# Nanobody mutations at the interface with PurS

The target was phosphoribosylformylglycinamidine synthase subunit PurS from Cyanobacteriota.

Target sequence: MPLYRARVQVSLRPSVLDPAGEATRAAAARLGVDGISRLRIGKAIEVELEAEDSERARAQLELLSDRLLANPVIENWQLDFISDTSAGA

Starting nanobody, numbered sequentially along the chain: QVQLQESGGGLVQAGSSLRLACAATGSGFIILIMGWYRQAPGKQRGMVAIIDIAGKTEYADSVKGRFTISRDNAKNTVYLQMNSLKPEDTATYYCHASIVRLLGGILKIRNYWGQGTQVTVSS

Folding the sequences together gives this model.
Amino acid sequence: MPLYRARVQVSLRPSVLDPAGEATRAAAARLGVDGISRLRIGKAIEVELEAEDSERARAQLELLSDRLLANPVIENWQLDFISDTSAGA
Amino acid sequence: QVQLQESGGGLVQAGSSLRLACAATGSGFIILIMGWYRQAPGKQRGMVAIIDIAGKTEYADSVKGRFTISRDNAKNTVYLQMNSLKPEDTATYYCHASIVRLLGGILKIRNYWGQGTQVTVSS
């Protein structure tokens, strides 16, 4: 059964307050980086899964993202499959 | 380590009912999909009924209206109620689960299979 690798990026919806982002922006200003007008913090989650084909892999990753990885009330997610070309180098 | 344990198989006459159970035991996991597949001699293993983490169910056409899958999330257990059994339902029934675990900082989704339970329906 083929093994798939993917990255799920989870971020707060734009209208949702991001206290961690604001704290980081304030810390950057104290270090002299004053020009940041917006800073948002999210999660990048690496997933490996066994699936029969890419269609099944995508369906399971979407289910995982919607039901486990993201709070659908306040967060969005984006799914990208990862090519394993680094193993050839 | 995750283990799947089936129970409830047996020999019955056509028209009878059986209830299969499958418990997922172990720690450190979340069940994404769980359900039942079956394999008769000389045939490929095929999906019978599955239920996902959201509670959405799917059934093979040959069992719709006769079989019902349900789950008890507190016990990590799924049940297959098999009514109006036919000789064509004779097969080894395997519990299947798609399981999410966090290993080495990576979420890993893997497929687990039970050992199988025999269901035989005599005409």

All structures and changes in binding were computational predictions, not laboratory measurements.

## 1. Leu107→Ile

Leu107→Ile, in the binder's CDR3, left predicted affinity about the same. Both residues packed against Ile45 and Val47 on a target strand and formed backbone hydrogen bonds with its Glu46 and Glu48. The backbone of binder Asn111 also gained a hydrogen bond to target Glu50. Either aliphatic isomer apparently fitted, and the starting design remained the current lead.

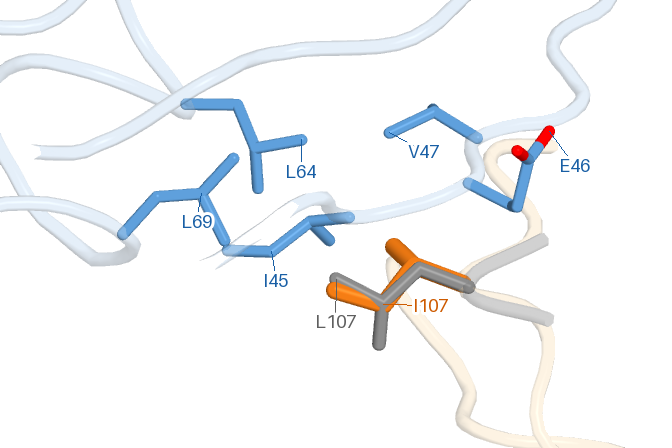
Leu107→Ile near target Ile45, Glu46 and Val47, with the old side chain in gray, the new one in orange and target residues in blue. Each close-up shows one of several predicted models, with close polar atoms joined by dashes; the description keeps to bonds found in a majority of the models.

## 2. Ala54→Trp and Lys108→Asn

The variant with Ala54→Trp and Lys108→Asn ranked far worse and was dropped. In the current lead, Ala54 of CDR2 lay against Arg67 on a target helix, and Lys108 of CDR3 against target Glu48. The variant could not be placed reliably on the target. Tryptophan may have crowded the helix, or the shorter asparagine may have lost useful contact with the strand.

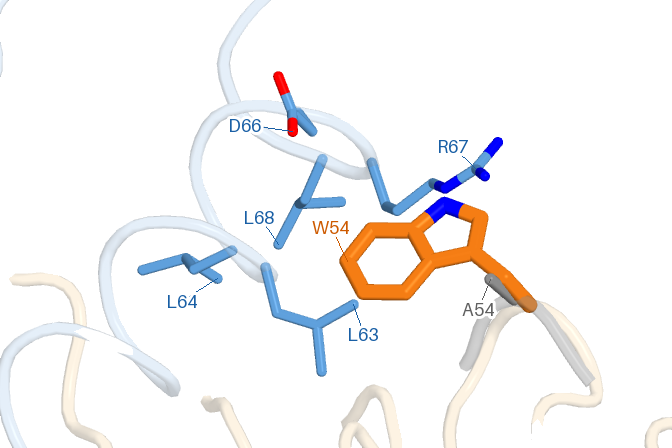
Ala54→Trp, overlaid on the earlier design's pose, near target Leu63, Arg67 and Leu68.

## 3. Ala54→Val and Ser98→Arg

Predicted affinity was much lower with Ala54→Val and Ser98→Arg, and neither was kept. Ala54 had touched target Arg67, while Ser98 in CDR3 had hydrogen-bonded to target Gln60. No dependable binding arrangement emerged. Both mutations enlarged small residues facing the helix, so crowding was plausible, although their effects could not be separated.

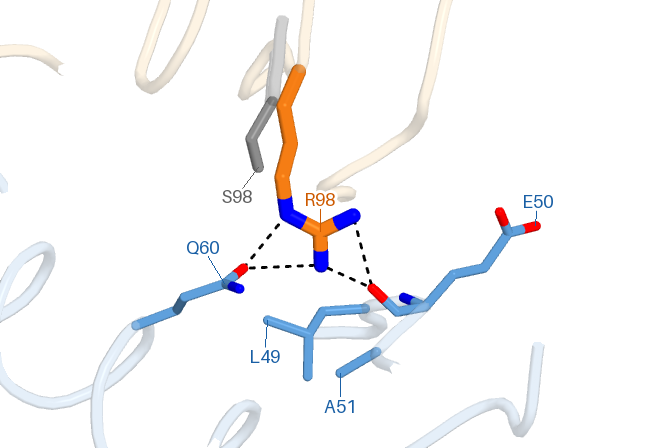
Ser98→Arg near target Leu49, Glu50 and Gln60.

## 4. Asp52→Tyr and Ile109→Arg

Asp52→Tyr with Ile109→Arg was far inferior by the score and was set aside. Asp52 in CDR2 had rested on target Leu63. Ile109 in CDR3 had packed against target Val47 and Leu49, with its backbone bonded to Glu48 and Glu50. The variant's position on the target was uncertain. Arginine probably suited that nonpolar patch poorly, though the bulky tyrosine could also have interfered.

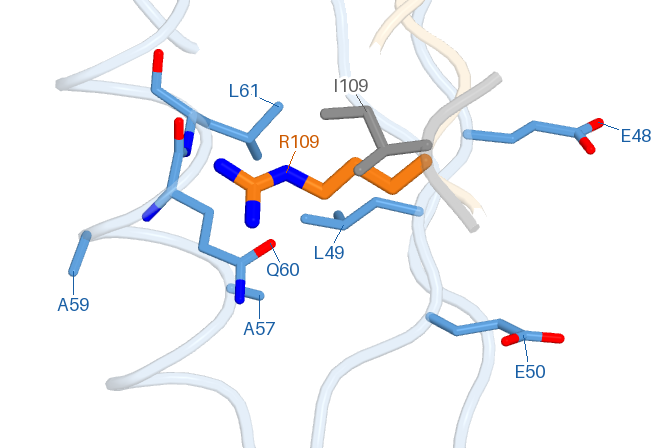
Ile109→Arg, overlaid on the earlier design's pose, near target Leu49, Glu50 and Gln60.

## 5. Leu107→Asp and Lys108→Gln

Together, Leu107→Asp and Lys108→Gln lowered predicted affinity sharply, leaving the current lead in place. No convincing complex was modelled. Aspartate replaced a leucine that had covered target Ile45 and Val47, and burying a carboxylate there would be costly. Glutamine also removed a positive charge beside target Glu48, so either mutation could have contributed.

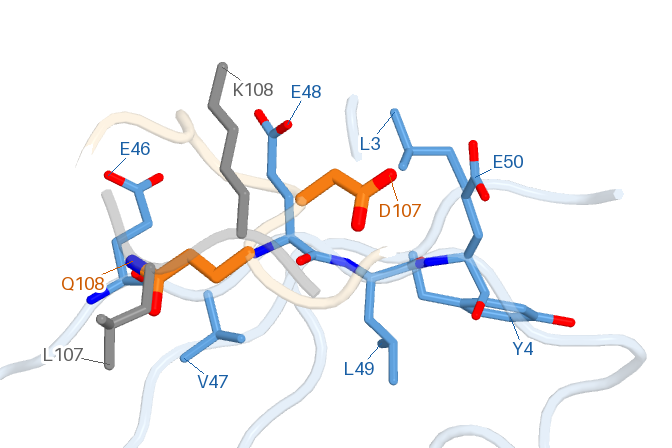
Leu107→Asp and Lys108→Gln, overlaid on the earlier design's pose, near target Glu46, Val47 and Glu48.

## 6. Ile33→Thr

The Ile33→Thr variant ranked level with the current lead and was not adopted. Ile33 in CDR1 had packed against Gln60 and Leu63 of the target helix, whereas the smaller, more polar threonine only grazed them. This suggested that full packing at position 33 mattered little.

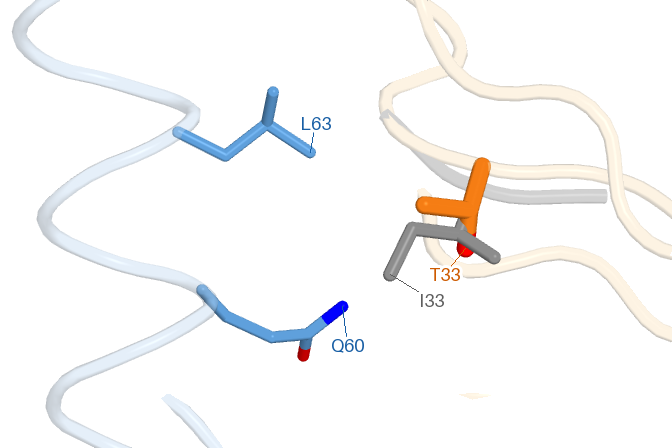
Ile33→Thr near target Gln60 and Leu63.

## 7. Ile53→Glu and Arg110→Leu

Ile53→Glu and Arg110→Leu gave a far worse ranking and were discarded. Ile53 in CDR2 had packed against target Leu63 and Arg67. Arg110 in CDR3 had formed a salt bridge with target Glu48 and leaned on Glu50. The variant found no reliable placement, perhaps because it put a charge against a leucine while also removing the positive partner of an acidic patch.

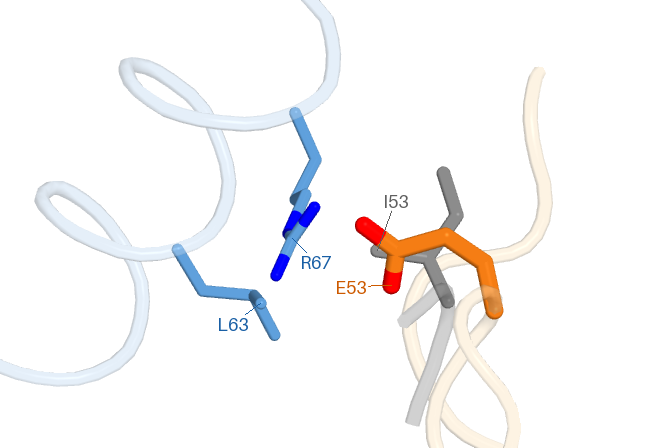
Ile53→Glu, overlaid on the earlier design's pose, near target Leu63 and Arg67.

## 8. Leu107→Tyr and Ile109→Arg

With Leu107→Tyr and Ile109→Arg, predicted affinity was much lower, and the current lead stood. The original side chains had together covered target Ile45, Val47 and Leu49, and without them the binding mode was unresolved. An aromatic ring may have been too large here, or a charge unwelcome. Arg109 had also appeared in variant 4, but never alone.

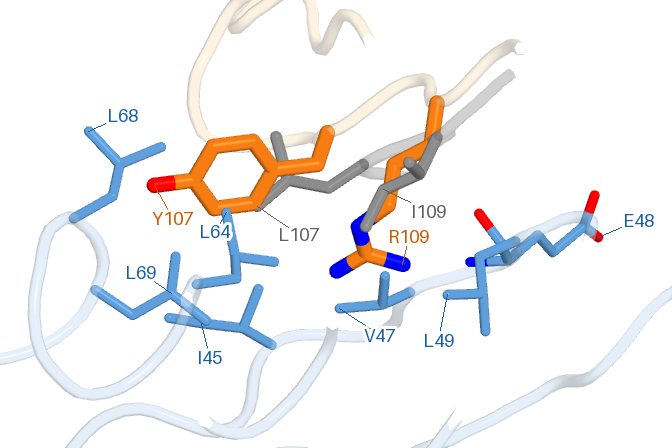
Leu107→Tyr and Ile109→Arg, overlaid on the earlier design's pose, near target Ile45, Val47 and Leu49.

## 9. Asn111→Gln

Asn111→Gln ranked better, and this variant became the current lead. Asn111 in CDR3 had hydrogen-bonded to the backbone of target Glu50. Glutamine kept that bond and added one to target Gln60. Its extra methylene probably gave the amide enough reach to link the target's strand and helix.

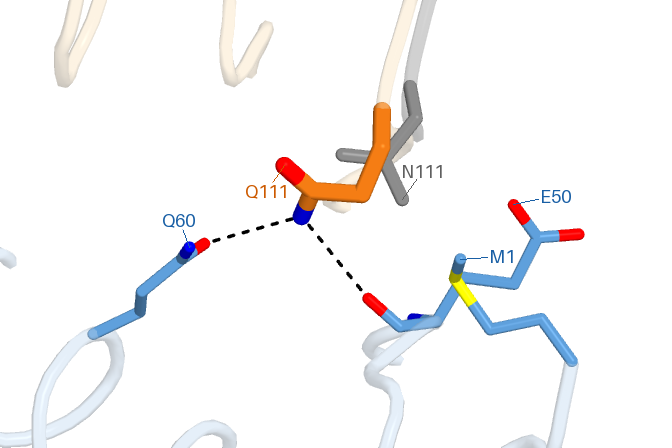
Asn111→Gln near target Met1, Glu50 and Gln60.

## 10. Ile106→Ser and Leu107→Thr

The CDR3 pair Ile106→Ser and Leu107→Thr was far inferior by the score and was not retained. Ile106 had packed against target Val47 and Glu48, but serine made no consistent contact. Thr107 kept Val47 and the backbone bond to Glu48, while losing Ile45 and the bond to Glu46. The small polar residues appeared to let this end of the loop peel away from the strand.

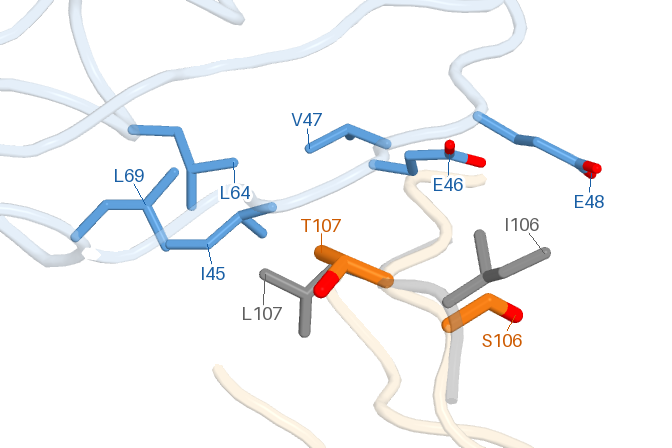
Ile106→Ser and Leu107→Thr near target Ile45, Glu46, Val47 and Glu48.

## 11. Ala54→Asp and Lys108→Arg

Predicted affinity was lower for Ala54→Asp with Lys108→Arg, so the current lead was unchanged. Both positions kept their packing and gained salt bridges, Asp54 with target Arg67 and Arg108 with target Glu48. These contacts did not explain the decline. In general, an ion pair may fail to repay the cost of stripping water from its charges.

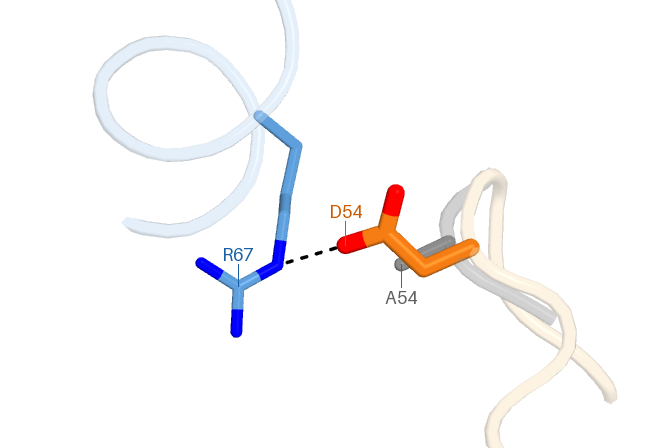
Ala54→Asp near target Arg67.

## 12. Leu32→Arg

Leu32→Arg alone ranked far worse and was rejected. Leu32 in CDR1 had nestled against Gln60, Leu63 and Leu64 of the target helix, and with arginine the complex could no longer be modelled confidently. A long, charged side chain was probably incompatible with this leucine-rich surface.

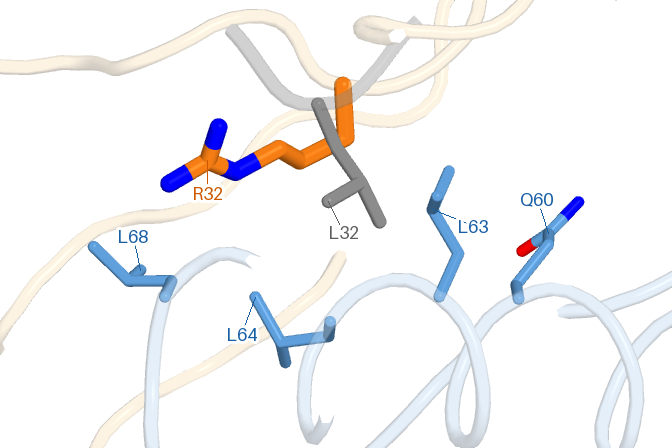
Leu32→Arg near target Gln60, Leu63, Leu64 and Leu68.

## 13. Ser98→Thr and Leu107→Ala

Ser98→Thr combined with Leu107→Ala was inferior by the score and went no further. Threonine lost the serine's hydrogen bond to target Gln60 and only brushed that residue. Ala107 preserved the backbone bonds and contact with target Val47 but no longer reached Ile45, and binder Ile106 lost its contact with Val47. Either the missing hydrogen bond or the thinner packing could have been responsible.

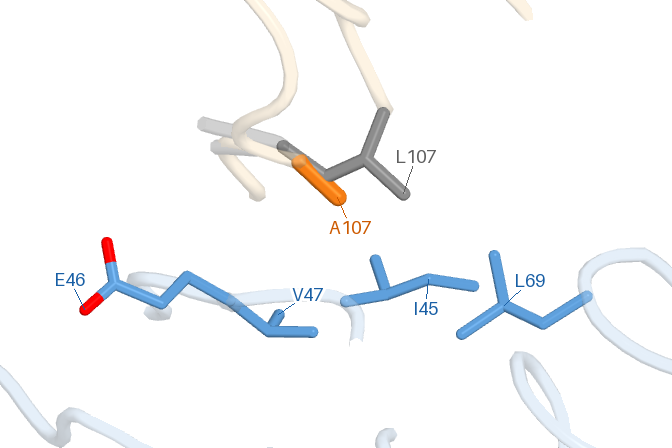
Leu107→Ala near target Ile45, Glu46 and Val47.

## 14. Leu107→Ile and Ile109→Val

Leu107→Ile and Ile109→Val gave higher predicted affinity, and both joined Gln111 in the current lead. Ile107 reproduced the leucine's contacts. Val109 kept the backbone bonds to target Glu48 and Glu50 and the packing on Leu49, but no longer touched Val47. With no contact gained, the cause was unclear, although β-branched residues generally favor an extended strand. Ile107 had been neutral in variant 1, pointing tentatively to valine or the combination.

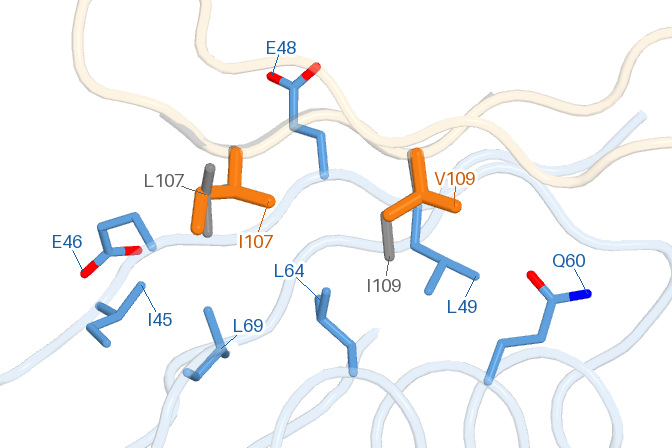
Leu107→Ile and Ile109→Val near target Ile45, Glu46, Glu48 and Leu49.

## 15. Leu102→Asp and Lys108→Tyr

The variant carrying Leu102→Asp and Lys108→Tyr ranked better and took over as the current lead. CDR3 position 102 had no persistent target contact before or after, and Tyr108 packed against target Glu48 as lysine had, suggesting that a positive charge there was dispensable. Binder Ile53 and Val100 gained contact with target Leu68, while Ile107 exchanged target Ile45 for Leu64 and Ile106 lost Glu48. The binder may have settled toward the helix, but neither mutation could be credited individually.

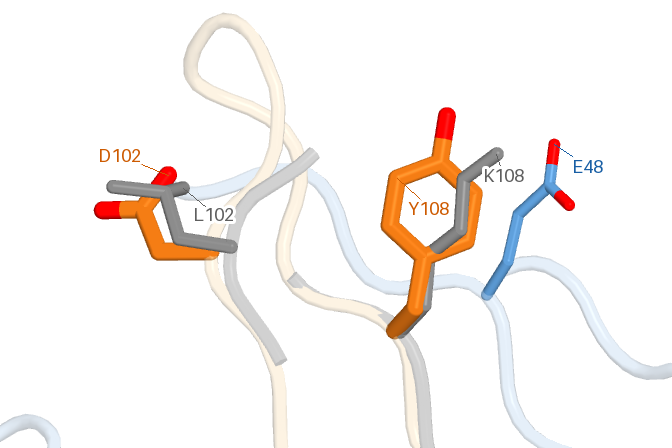
Lys108→Tyr and Leu102→Asp, shown with target Glu48.

## 16. Leu103→Ile and Gly104→Asp

Leu103→Ile and Gly104→Asp made no appreciable difference to the ranking and were not carried forward. Neither CDR3 position engaged the target consistently in either design. Binder Ile53 lost contact with target Leu68, and Ile107 with target Leu64, which suggested that those contacts were not what had lifted variant 15.

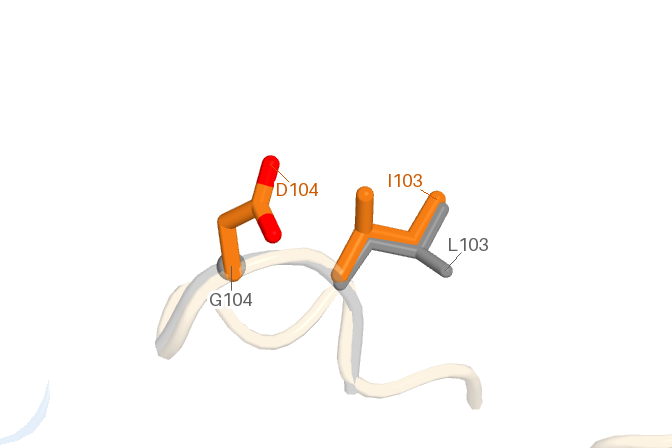
Leu103→Ile and Gly104→Asp, with no target residue close enough to be drawn.

## 17. Ile99→Val and Gly104→Asp

Predicted affinity was essentially unchanged by Ile99→Val and Gly104→Asp, and the current lead was kept. These CDR3 positions made no lasting target contact before or after mutation. Binder Ile53 and Ile107 again lost target Leu68 and Leu64, respectively, and Gln111 stopped packing against target Glu50, all without evident cost.

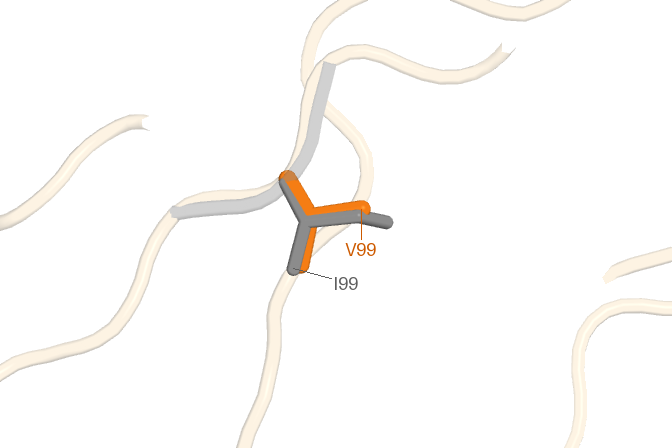
Ile99→Val, with no target residue within drawing range.

## 18. Glu58→Thr

Glu58→Thr was comparable to the current lead by the score and did not replace it. Neither glutamate nor threonine at this CDR2 position touched the target consistently, which probably explained why removing the negative charge had so little effect.

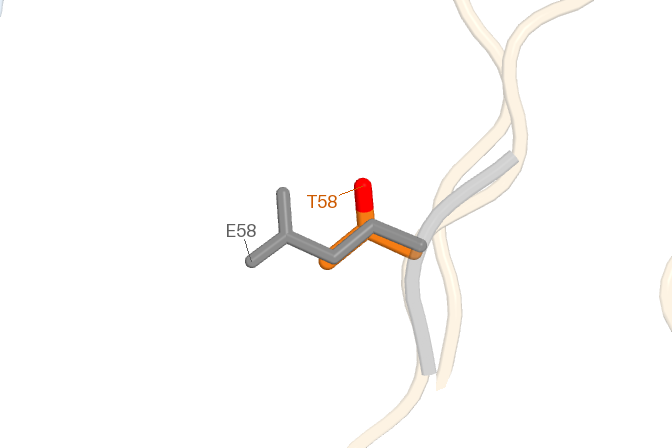
Glu58→Thr, with no target residue near enough to appear.

## 19. Lys56→Ser and Glu58→Thr

Lys56→Ser together with Glu58→Thr ranked about the same, and neither was adopted. Both CDR2 positions lacked stable target contacts, whether charged or neutral. As in variant 18, this stretch seemed to contribute little to the interface.

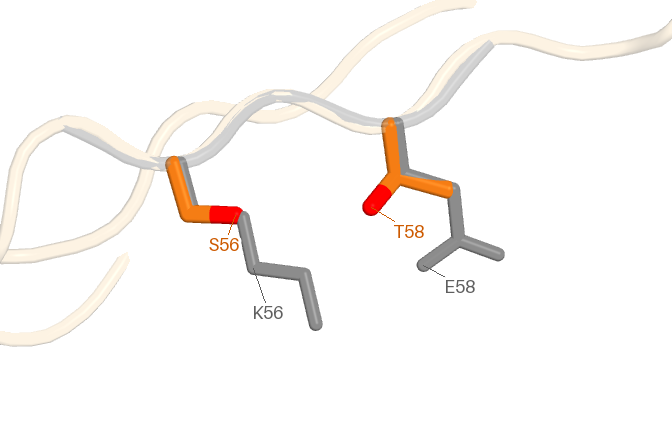
Lys56→Ser and Glu58→Thr, with no target residue close enough to be shown.

## Final design and the target's preferences

Variant 15 was the best design overall, carrying Leu102→Asp, Leu107→Ile, Lys108→Tyr, Ile109→Val and Asn111→Gln. It ranked far better than the starting nanobody, and its interface was predicted with moderate confidence.

Final sequence: QVQLQESGGGLVQAGSSLRLACAATGSGFIILIMGWYRQAPGKQRGMVAIIDIAGKTEYADSVKGRFTISRDNAKNTVYLQMNSLKPEDTATYYCHASIVRDLGGIIYVRQYWGQGTQVTVSS

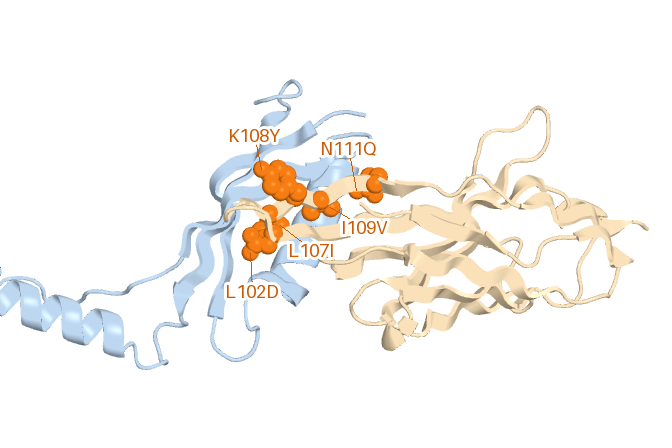
The whole final complex, with the target in pale blue, the binder in pale orange and the side chains that differ from the start as orange spheres.

The predictions favored a binder that engaged both a strand and a helix of PurS. Along the strand, the backbone of binder residues 107 and 109 paired with target Glu46, Glu48 and Glu50. Aliphatic side chains suited these positions, with Ile107 on target Val47 and Leu64, Val109 on Leu49, and neighboring Ile106 on Glu46. Binder Tyr108 packed against target Glu48, and Arg110 supplied a salt bridge to it. Glutamine at 111, the only mutation that improved the ranking by itself, linked target Glu50 and Gln60.

On the helix, the predictions favored nonpolar cover for target Leu63, Leu64 and Leu68, provided by binder Ile30, Leu32, Ile53 and Val100. The best design kept Asp52 against target Leu63, along with small residues at 54, beside target Arg67, and at 98, where serine hydrogen-bonded to Gln60. Position 33 tolerated threonine, and the mutations tried at 56, 58, 99, 103 and 104 had little effect.

The clearest thing to avoid was arginine at binder position 32. On less direct evidence from paired mutations, the predictions also disfavored charges at 53, 107 and 109, small polar residues at 106 and 107, alanine or tyrosine at 107, larger residues at 54 and 98, and the loss of Arg110. Added salt bridges were no guarantee of higher predicted affinity, and the designs that ranked best preserved the nonpolar packing and the backbone pairing with the strand.